# Reshaping a nanobody's contacts with a UPF0235 protein

Let's begin with the surface that the nanobody covered: a stretch of helix rich in alanine, the loop running out of its end, and the neighbouring loop and helices. It offered shallow nonpolar patches, exposed backbone and a few charged side chains. This surface belonged to our target, UPF0235 protein FI711_00055 from the SAR202 cluster.

Target sequence: MPLKKSESPQLPEAQSKEARCVLKVRVQAKASKNLVEGYVGDTFRLQVTAPPENGKANAAVIALLAAALDINRSRLTIIKGTRSRDKIVGVESLTLEEAGRRLTSATQ

Starting nanobody: QVQLQESGGGLVQAGGSLRLSCAASGRTFSNYNVGWFRQAPGKEREFVAAIYANVPLTKYVDSVKGRFTISRDNSKNTVYLEMNSLKPEDTAVYYCGAVDELRTRILSAEDFDYWGQGTQVTVSS

Computed backbone of the complex, before any changes:
Amino acid sequence: MPLKKSESPQLPEAQSKEARCVLKVRVQAKASKNLVEGYVGDTFRLQVTAPPENGKANAAVIALLAAALDINRSRLTIIKGTRSRDKIVGVESLTLEEAGRRLTSATQ
Amino acid sequence: QVQLQESGGGLVQAGGSLRLSCAASGRTFSNYNVGWFRQAPGKEREFVAAIYANVPLTKYVDSVKGRFTISRDNSKNTVYLEMNSLKPEDTAVYYCGAVDELRTRILSAEDFDYWGQGTQVTVSS
Repeated sequence: MPLKKSESPQLPEAQSKEARCVLKVRVQAKASKNLVEGYVGDTFRLQVTAPPENGKANAAVIALLAAALDINRSRLTIIKGTRSRDKIVGVESLTLEEAGRRLTSATQ
Repeated sequence: QVQLQESGGGLVQAGGSLRLSCAASGRTFSNYNVGWFRQAPGKEREFVAAIYANVPLTKYVDSVKGRFTISRDNSKNTVYLEMNSLKPEDTAVYYCGAVDELRTRILSAEDFDYWGQGTQVTVSS
């Protein structure tokens, strides 16, 4: 394993391919800006400017989460809550621990 | 086609500061996510910092958090990396990369489509 100053000594590649997790997400649509707010309990809160109609807010939620997690949008799926502010989002090839770390880092 | 030019590198003593610039020629930068990477001799190009085009997100490698700040000035078509409290370990060639705003992955060099030529930063003790 190469030693790098800018990284933690994680081995995510092999485990990430097989791992998946689900995230609890609370969404504010029609907000003034796109924003990752952070965790309240086990629920990740975020805002999107897109309106809730016609899947627009859901597409914006996926884009914002993908950016916050640094993954392709195709690795995210809304499993539950398509028409609700409270959503369950499936994440492919990422452990819950690593997803949590990335989301916490993105709230800055 | 976007072309990128880094500037602002140089020799500085440990604890000093530099500001790097990444300027796009002929094209607006406002539609691009931009990242700074660095490469020391014999090492792979590693992520330093990135800024998204259309969301207020910035990302930093842990070793530079609190010392480096990435920012964007769309009126000057330029992205900056303000580097403070520099350490000898920060010595590297610094590259800026750009990718379409629709890309959401920006922490790996493979995620970027356009690259500048690099600017040398050398931090002496």

Residues are numbered sequentially along each chain, without an antibody numbering scheme. All structures and binding effects here were computed, not measured, and may be mistaken.

At the start, the binder's CDR2 loop lay over the target's Asn34, Leu64 and Ala67 and reached Asp70, while CDR3 ran from Ala66 to Arg73. Each trial changed the best design so far, which I'll call the reference, and was judged against it.

## 1. N54D

N54D, in CDR2, gave a poorer predicted binder. The original asparagine only grazed the target's Asn34, and with aspartate the complex could no longer be modelled reliably. A new negative charge may have been unwelcome there, but so faint a contact explained little. The reference stayed.

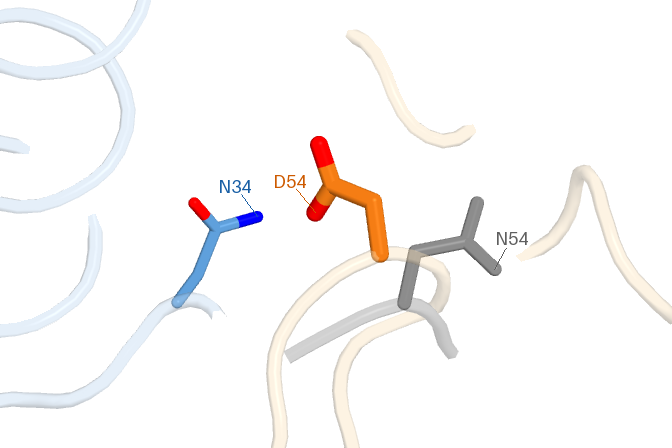
N54D near the target's Asn34, with the old side chain in gray, the new one in orange and the target in blue. Only one of the repeated predictions is pictured each time, with dashes for its possible hydrogen bonds; some don't hold up in repeat predictions, and the text doesn't count them.

## 2. R105I

In CDR3, R105I was expected to hurt, and was dropped. The binder's Arg105 had rested against the target's Asp70 and Ile71, whereas the variant had no dependable binding geometry. Perhaps a short, branched hydrocarbon could not replace a long, positive side chain beside an acidic loop.

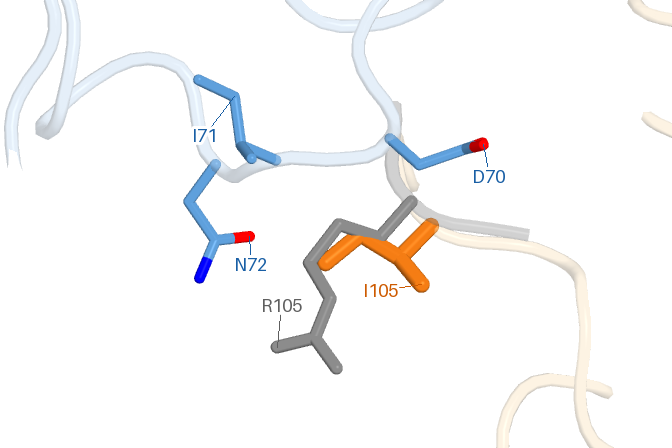
R105I with the target's Asp70, Ile71 and Asn72.

## 3. L102S

L102S, also in CDR3, was a predicted gain and became the reference. Leucine and serine alike hydrogen-bonded to the target's Arg73 through their backbone, so that contact did not need a large side chain. The binder also shifted on the target. A small polar residue may have let it settle better, although the contacts did not establish why.

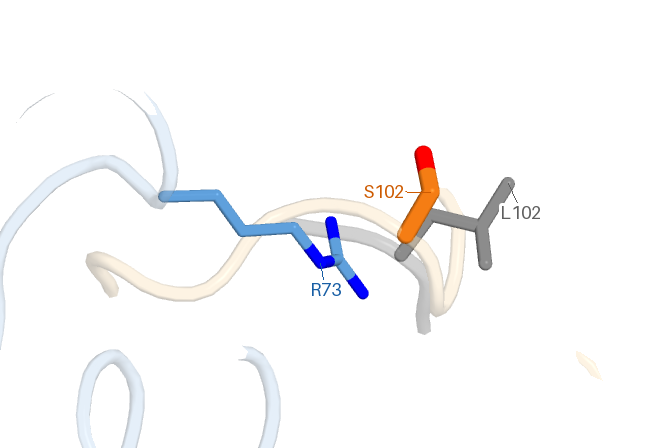
L102S beside the target's Arg73.

## 4. T104E

T104E was predicted to be deleterious. The CDR3 threonine had nestled against the target's Ala66, Ala67 and Arg73 while hydrogen-bonding to the backbone of Ile71. Glutamate kept the packing and formed a salt bridge with Arg73, but the bond to Ile71 disappeared, as did the bond from the binder's Ser102 backbone to Arg73.

Notice the trade: an attractive charge pair apparently did not repay the hydrogen bonds it displaced. Threonine stayed.

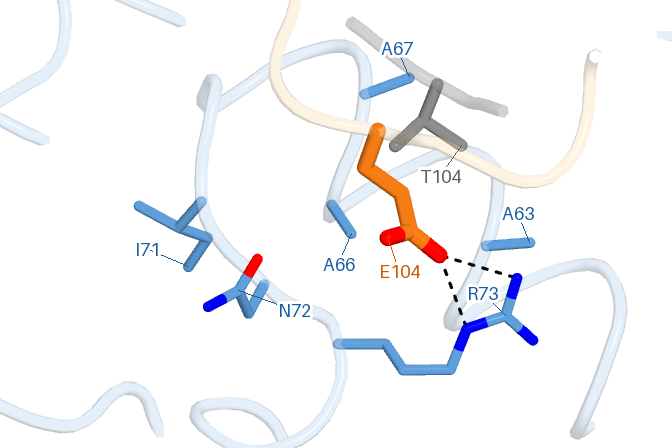
T104E among the target's Ala63, Ala66, Ala67, Ile71, Asn72 and Arg73.

## 5. K59F

Back in CDR2, K59F brought a large predicted loss and was discarded. The lysine had hydrogen-bonded to the backbone of the target's Ala67 and formed a salt bridge with Asp70. Phenylalanine has neither a donor group nor a charge in its side chain, which probably explains why no convincing complex emerged.

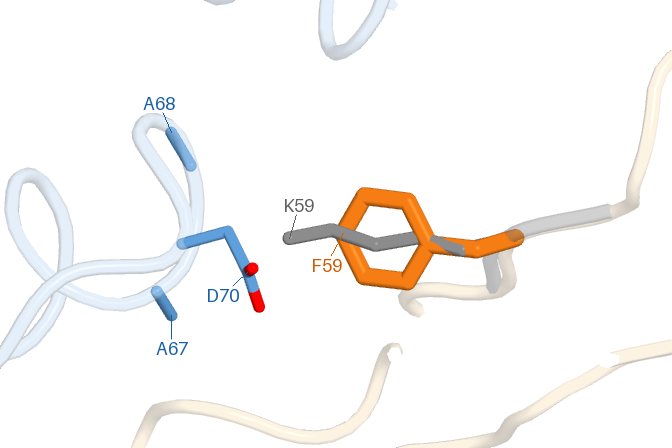
K59F, with the variant laid onto the earlier design's pose, near the target's Ala67, Ala68 and Asp70.

## 6. L107K

L107K was predicted to be neutral. You might expect a lysine in CDR3 to pair with the target's Asp70, but it simply leaned against that residue as leucine had, with no salt bridge. Nearby opposite charges do not guarantee a gain. The reference kept its leucine.

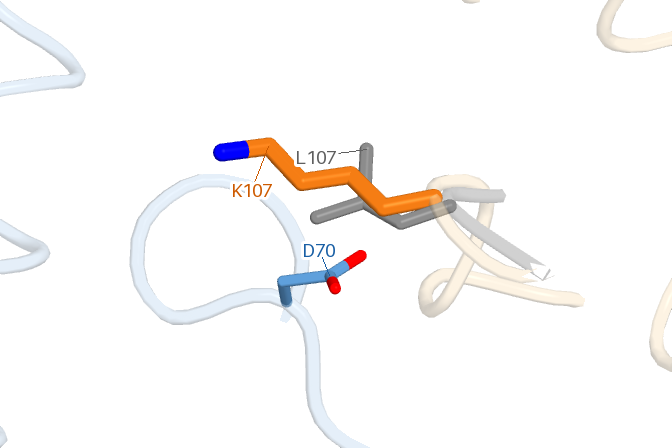
L107K next to the target's Asp70.

## 7. V55I

The CDR2 change V55I produced a better predicted binder and was carried forward. In the reference, valine touched the target's Leu64, while isoleucine lay against Ala67 instead. Its extra carbon may have fitted this nonpolar helix face a little more closely.

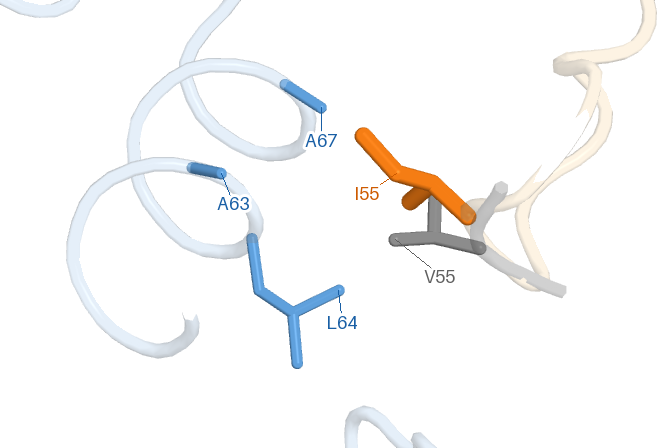
V55I, with the old binder laid onto the new pose, by the target's Ala63, Leu64 and Ala67.

## 8. P56V

Next door, P56V was predicted to be strongly advantageous. Proline had rested on the target's Asn34. Valine contacted Lys33 and Leu35 and made a backbone-to-backbone hydrogen bond with Asn34, and the backbone of the binder's Asn54 now bonded to Asn34 as well.

Why might that be? Proline lacks a backbone NH and restricts the shape of a loop, so replacing it plausibly let CDR2 pair with the target's main chain. This seemed to outweigh the packing that was lost, between the binder's Ile55 and the target's Ala67, and between the binder's Leu57 and the target's Val36 and Ala68. The reference now carried L102S, V55I and P56V.

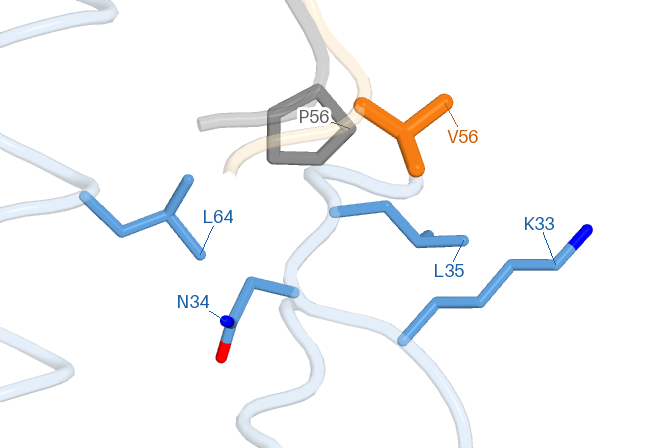
P56V with the target's Lys33, Asn34, Leu35 and Leu64.

## 9. K59S

K59S was expected to hurt badly, and was set aside. Where lysine had reached the target's Ala67 backbone and Asp70, serine made no lasting contact. Serine can donate a hydrogen bond, but it is uncharged and was presumably too short, so polarity alone did not seem enough.

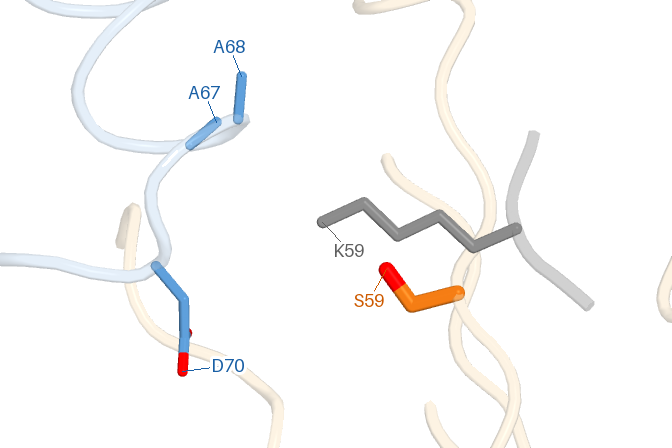
K59S with the target's Ala67, Ala68 and Asp70.

## 10. Y52W, N54Q, T104L and R105Y

Together, Y52W, N54Q, T104L and R105Y made a far poorer predicted binder. In the reference, Tyr52 lay on the target's Ala67 and bonded to its backbone, and Asn54 bonded to Asn34. In CDR3, Thr104 covered the target's Ala66, Ala67 and Arg73 and bonded to Ile71, while Arg105 lay along Asp70 and Ile71.

The variant could not be placed with confidence. Added bulk, lost hydroxyls or the lost charge could all have contributed, and no single change could be blamed. None was kept.

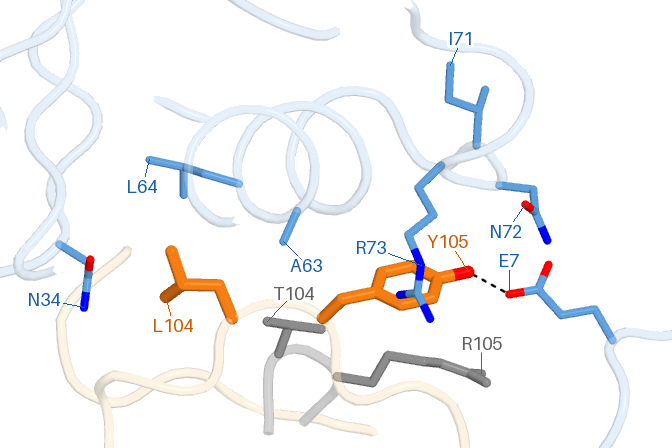
T104L and R105Y, with target residues including Asn34, Ala63, Leu64, Ile71, Asn72 and Arg73.

## 11. L57S

With L57S, in CDR2, came a steep predicted loss. Leucine had spanned the target's Ala67 and Ala106, whereas serine held no stable contact. The binder shifted, and its framework residue Lys65 lost a hydrogen bond to the target's Ser105. I read this as a nonpolar wedge between helices that helped position the nanobody. Leucine remained.

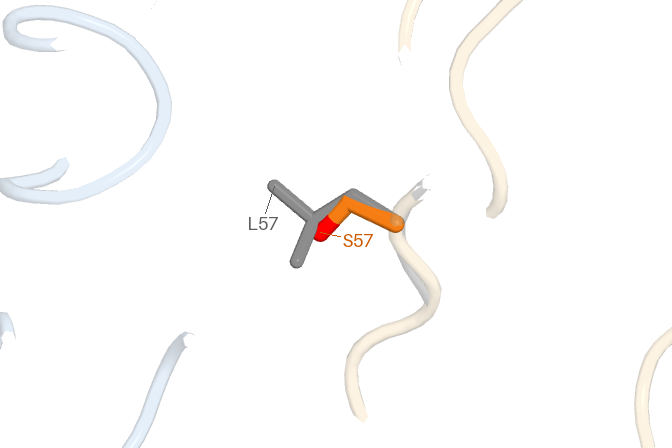
L57S, with the old binder laid onto the new pose and no target residue close enough to draw.

## 12. Y52I

Y52I, in the same loop, was predicted to be highly damaging and was rejected. Tyrosine had both covered the target's Ala67 and hydrogen-bonded to its backbone. Isoleucine made no persistent contact, and the binder's Thr104 also stopped packing against the target's Arg73. Being hydrophobic was apparently insufficient without the ring's reach or its hydroxyl.

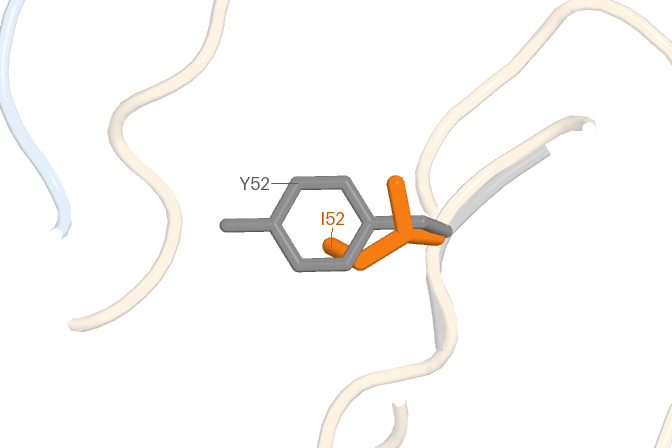
Y52I, with the old binder laid onto the new pose and no target residue near enough to show.

## 13. Y52P

Y52P gave a much poorer predicted binder. Tyrosine's hold on the target's Ala67 gave way to a complex with no reliable arrangement. Like isoleucine, proline lacks the aromatic ring and hydroxyl, and it may also have distorted CDR2. Tyrosine was retained.

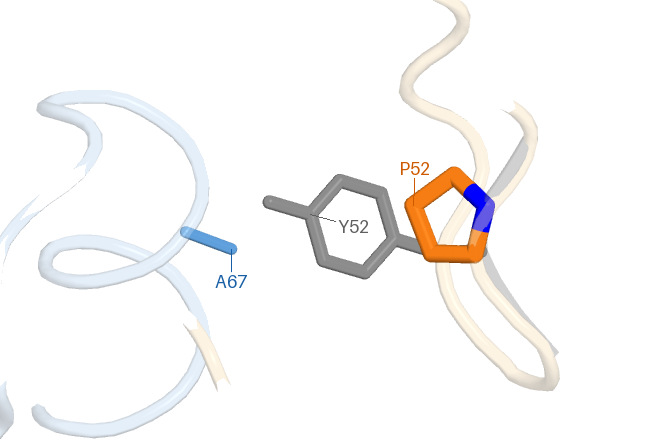
Y52P, with the variant laid onto the earlier design's pose, near the target's Ala67.

## 14. T58Y, K59N, R105A and I106Y

The combination of T58Y, K59N, R105A and I106Y was predicted to be severely deleterious. The binder's Thr58 had made no regular contact, but Lys59, Arg105 and the Ile106 backbone had all converged on the target's Asp70. No trustworthy complex was obtained for the variant. Removing positive charge around that aspartate would fit the earlier trials, though the new tyrosines could also have been responsible. The reference was unchanged.

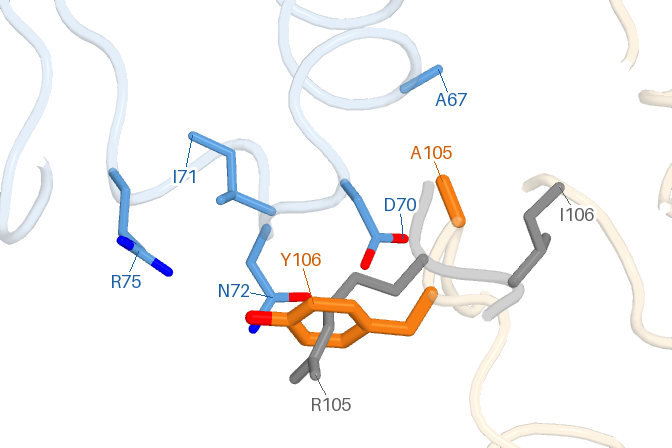
I106Y and R105A, with the variant laid onto the earlier design's pose, by the target's Ala67, Asp70, Ile71, Asn72 and Arg75.

## 15. K59I

K59I was a major predicted loss and was not adopted. Isoleucine could supply neither lysine's hydrogen bond to the target's Ala67 backbone nor its salt bridge with Asp70, and the binder's placement became uncertain. Aromatic, small polar and now aliphatic replacements had all fared poorly, suggesting that a positive group on a long chain was what mattered.

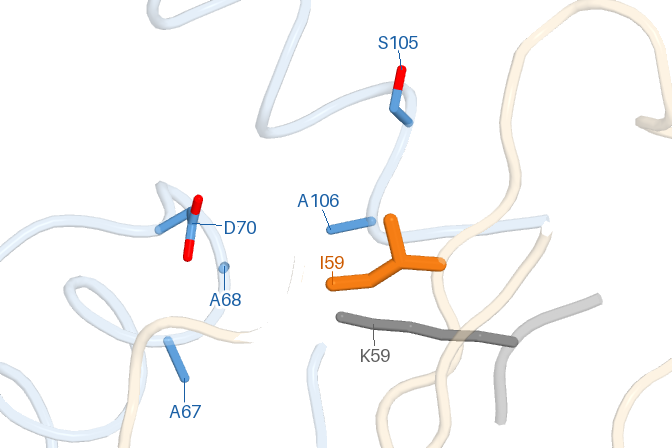
K59I with the target's Ala67, Ala68, Asp70, Ser105 and Ala106.

## 16. F29I, N54S, I106T and L107K

As a set, F29I, N54S, I106T and L107K were predicted to be beneficial, and made the new reference. Position 29, in CDR1, had no sustained target contact before or after. The binder's Ser54 and Thr106 kept the backbone hydrogen bonds to the target's Asn34 and Asp70, respectively, and Lys107 rested on Asp70 as leucine had.

Elsewhere, the binder's Arg105 gained packing against the target's Asn72, which may have helped. No individual change could take the credit, and L107K alone had been neutral in an earlier design.

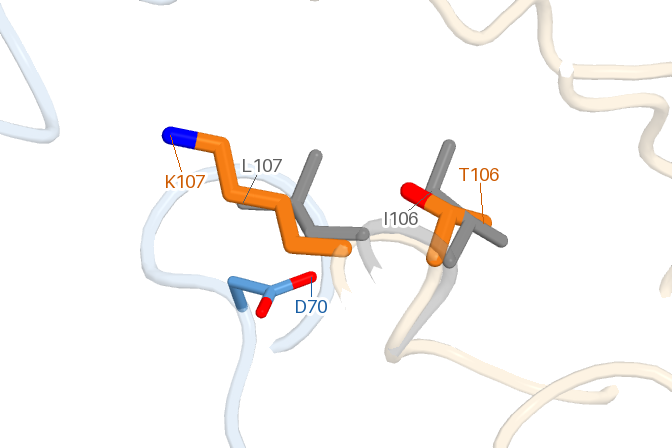
L107K and I106T beside the target's Asp70.

## What this target wants from a binder

The best design came from trial 16 and carried F29I, N54S, V55I, P56V, L102S, I106T and L107K. It was a far better predicted binder than the starting nanobody, with a confidently modelled interface.

Final nanobody: QVQLQESGGGLVQAGGSLRLSCAASGRTISNYNVGWFRQAPGKEREFVAAIYASIVLTKYVDSVKGRFTISRDNSKNTVYLEMNSLKPEDTAVYYCGAVDESRTRTKSAEDFDYWGQGTQVTVSS

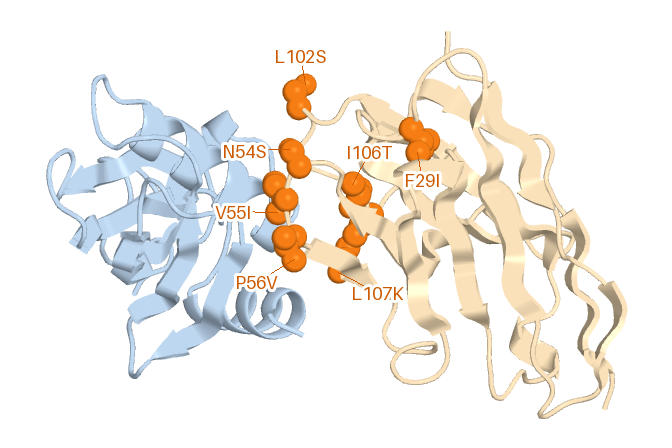
The whole final complex, with the target in pale blue, the binder in pale orange and side chains that differ from the start as orange spheres.

So what should you take away? Around the target's Ala67, the predictions favored tyrosine at binder position 52 and nonpolar side chains at 55 and 57. In the final model, the binder's Ile55 lay on the target's Leu64, and Leu57 bridged Ala67 and Ala106. At binder position 56 they favored valine, whose backbone could pair with the target's Asn34.

Around the target's Asp70, they favored long, positive side chains: lysine at binder position 59 and arginine at 105, which in the end also hydrogen-bonded to the target's Asn72. Threonine suited position 104, where its hydroxyl could reach the target's Ile71 backbone. Binder positions 54, 102 and 106 bonded through their backbones and accommodated small polar residues. The binder's Asp111 remained close to the like-charged Asp70, an untested possible weakness.

The predictions argued against proline at binder positions 52 and 56, against acidic residues at 54 and 104, and against stripping the ring from 52, the nonpolar bulk from 57 or the charge from 59. Above all, they favored a binder that covered the nonpolar helix face while keeping its hydrogen bonds to the target's exposed backbone.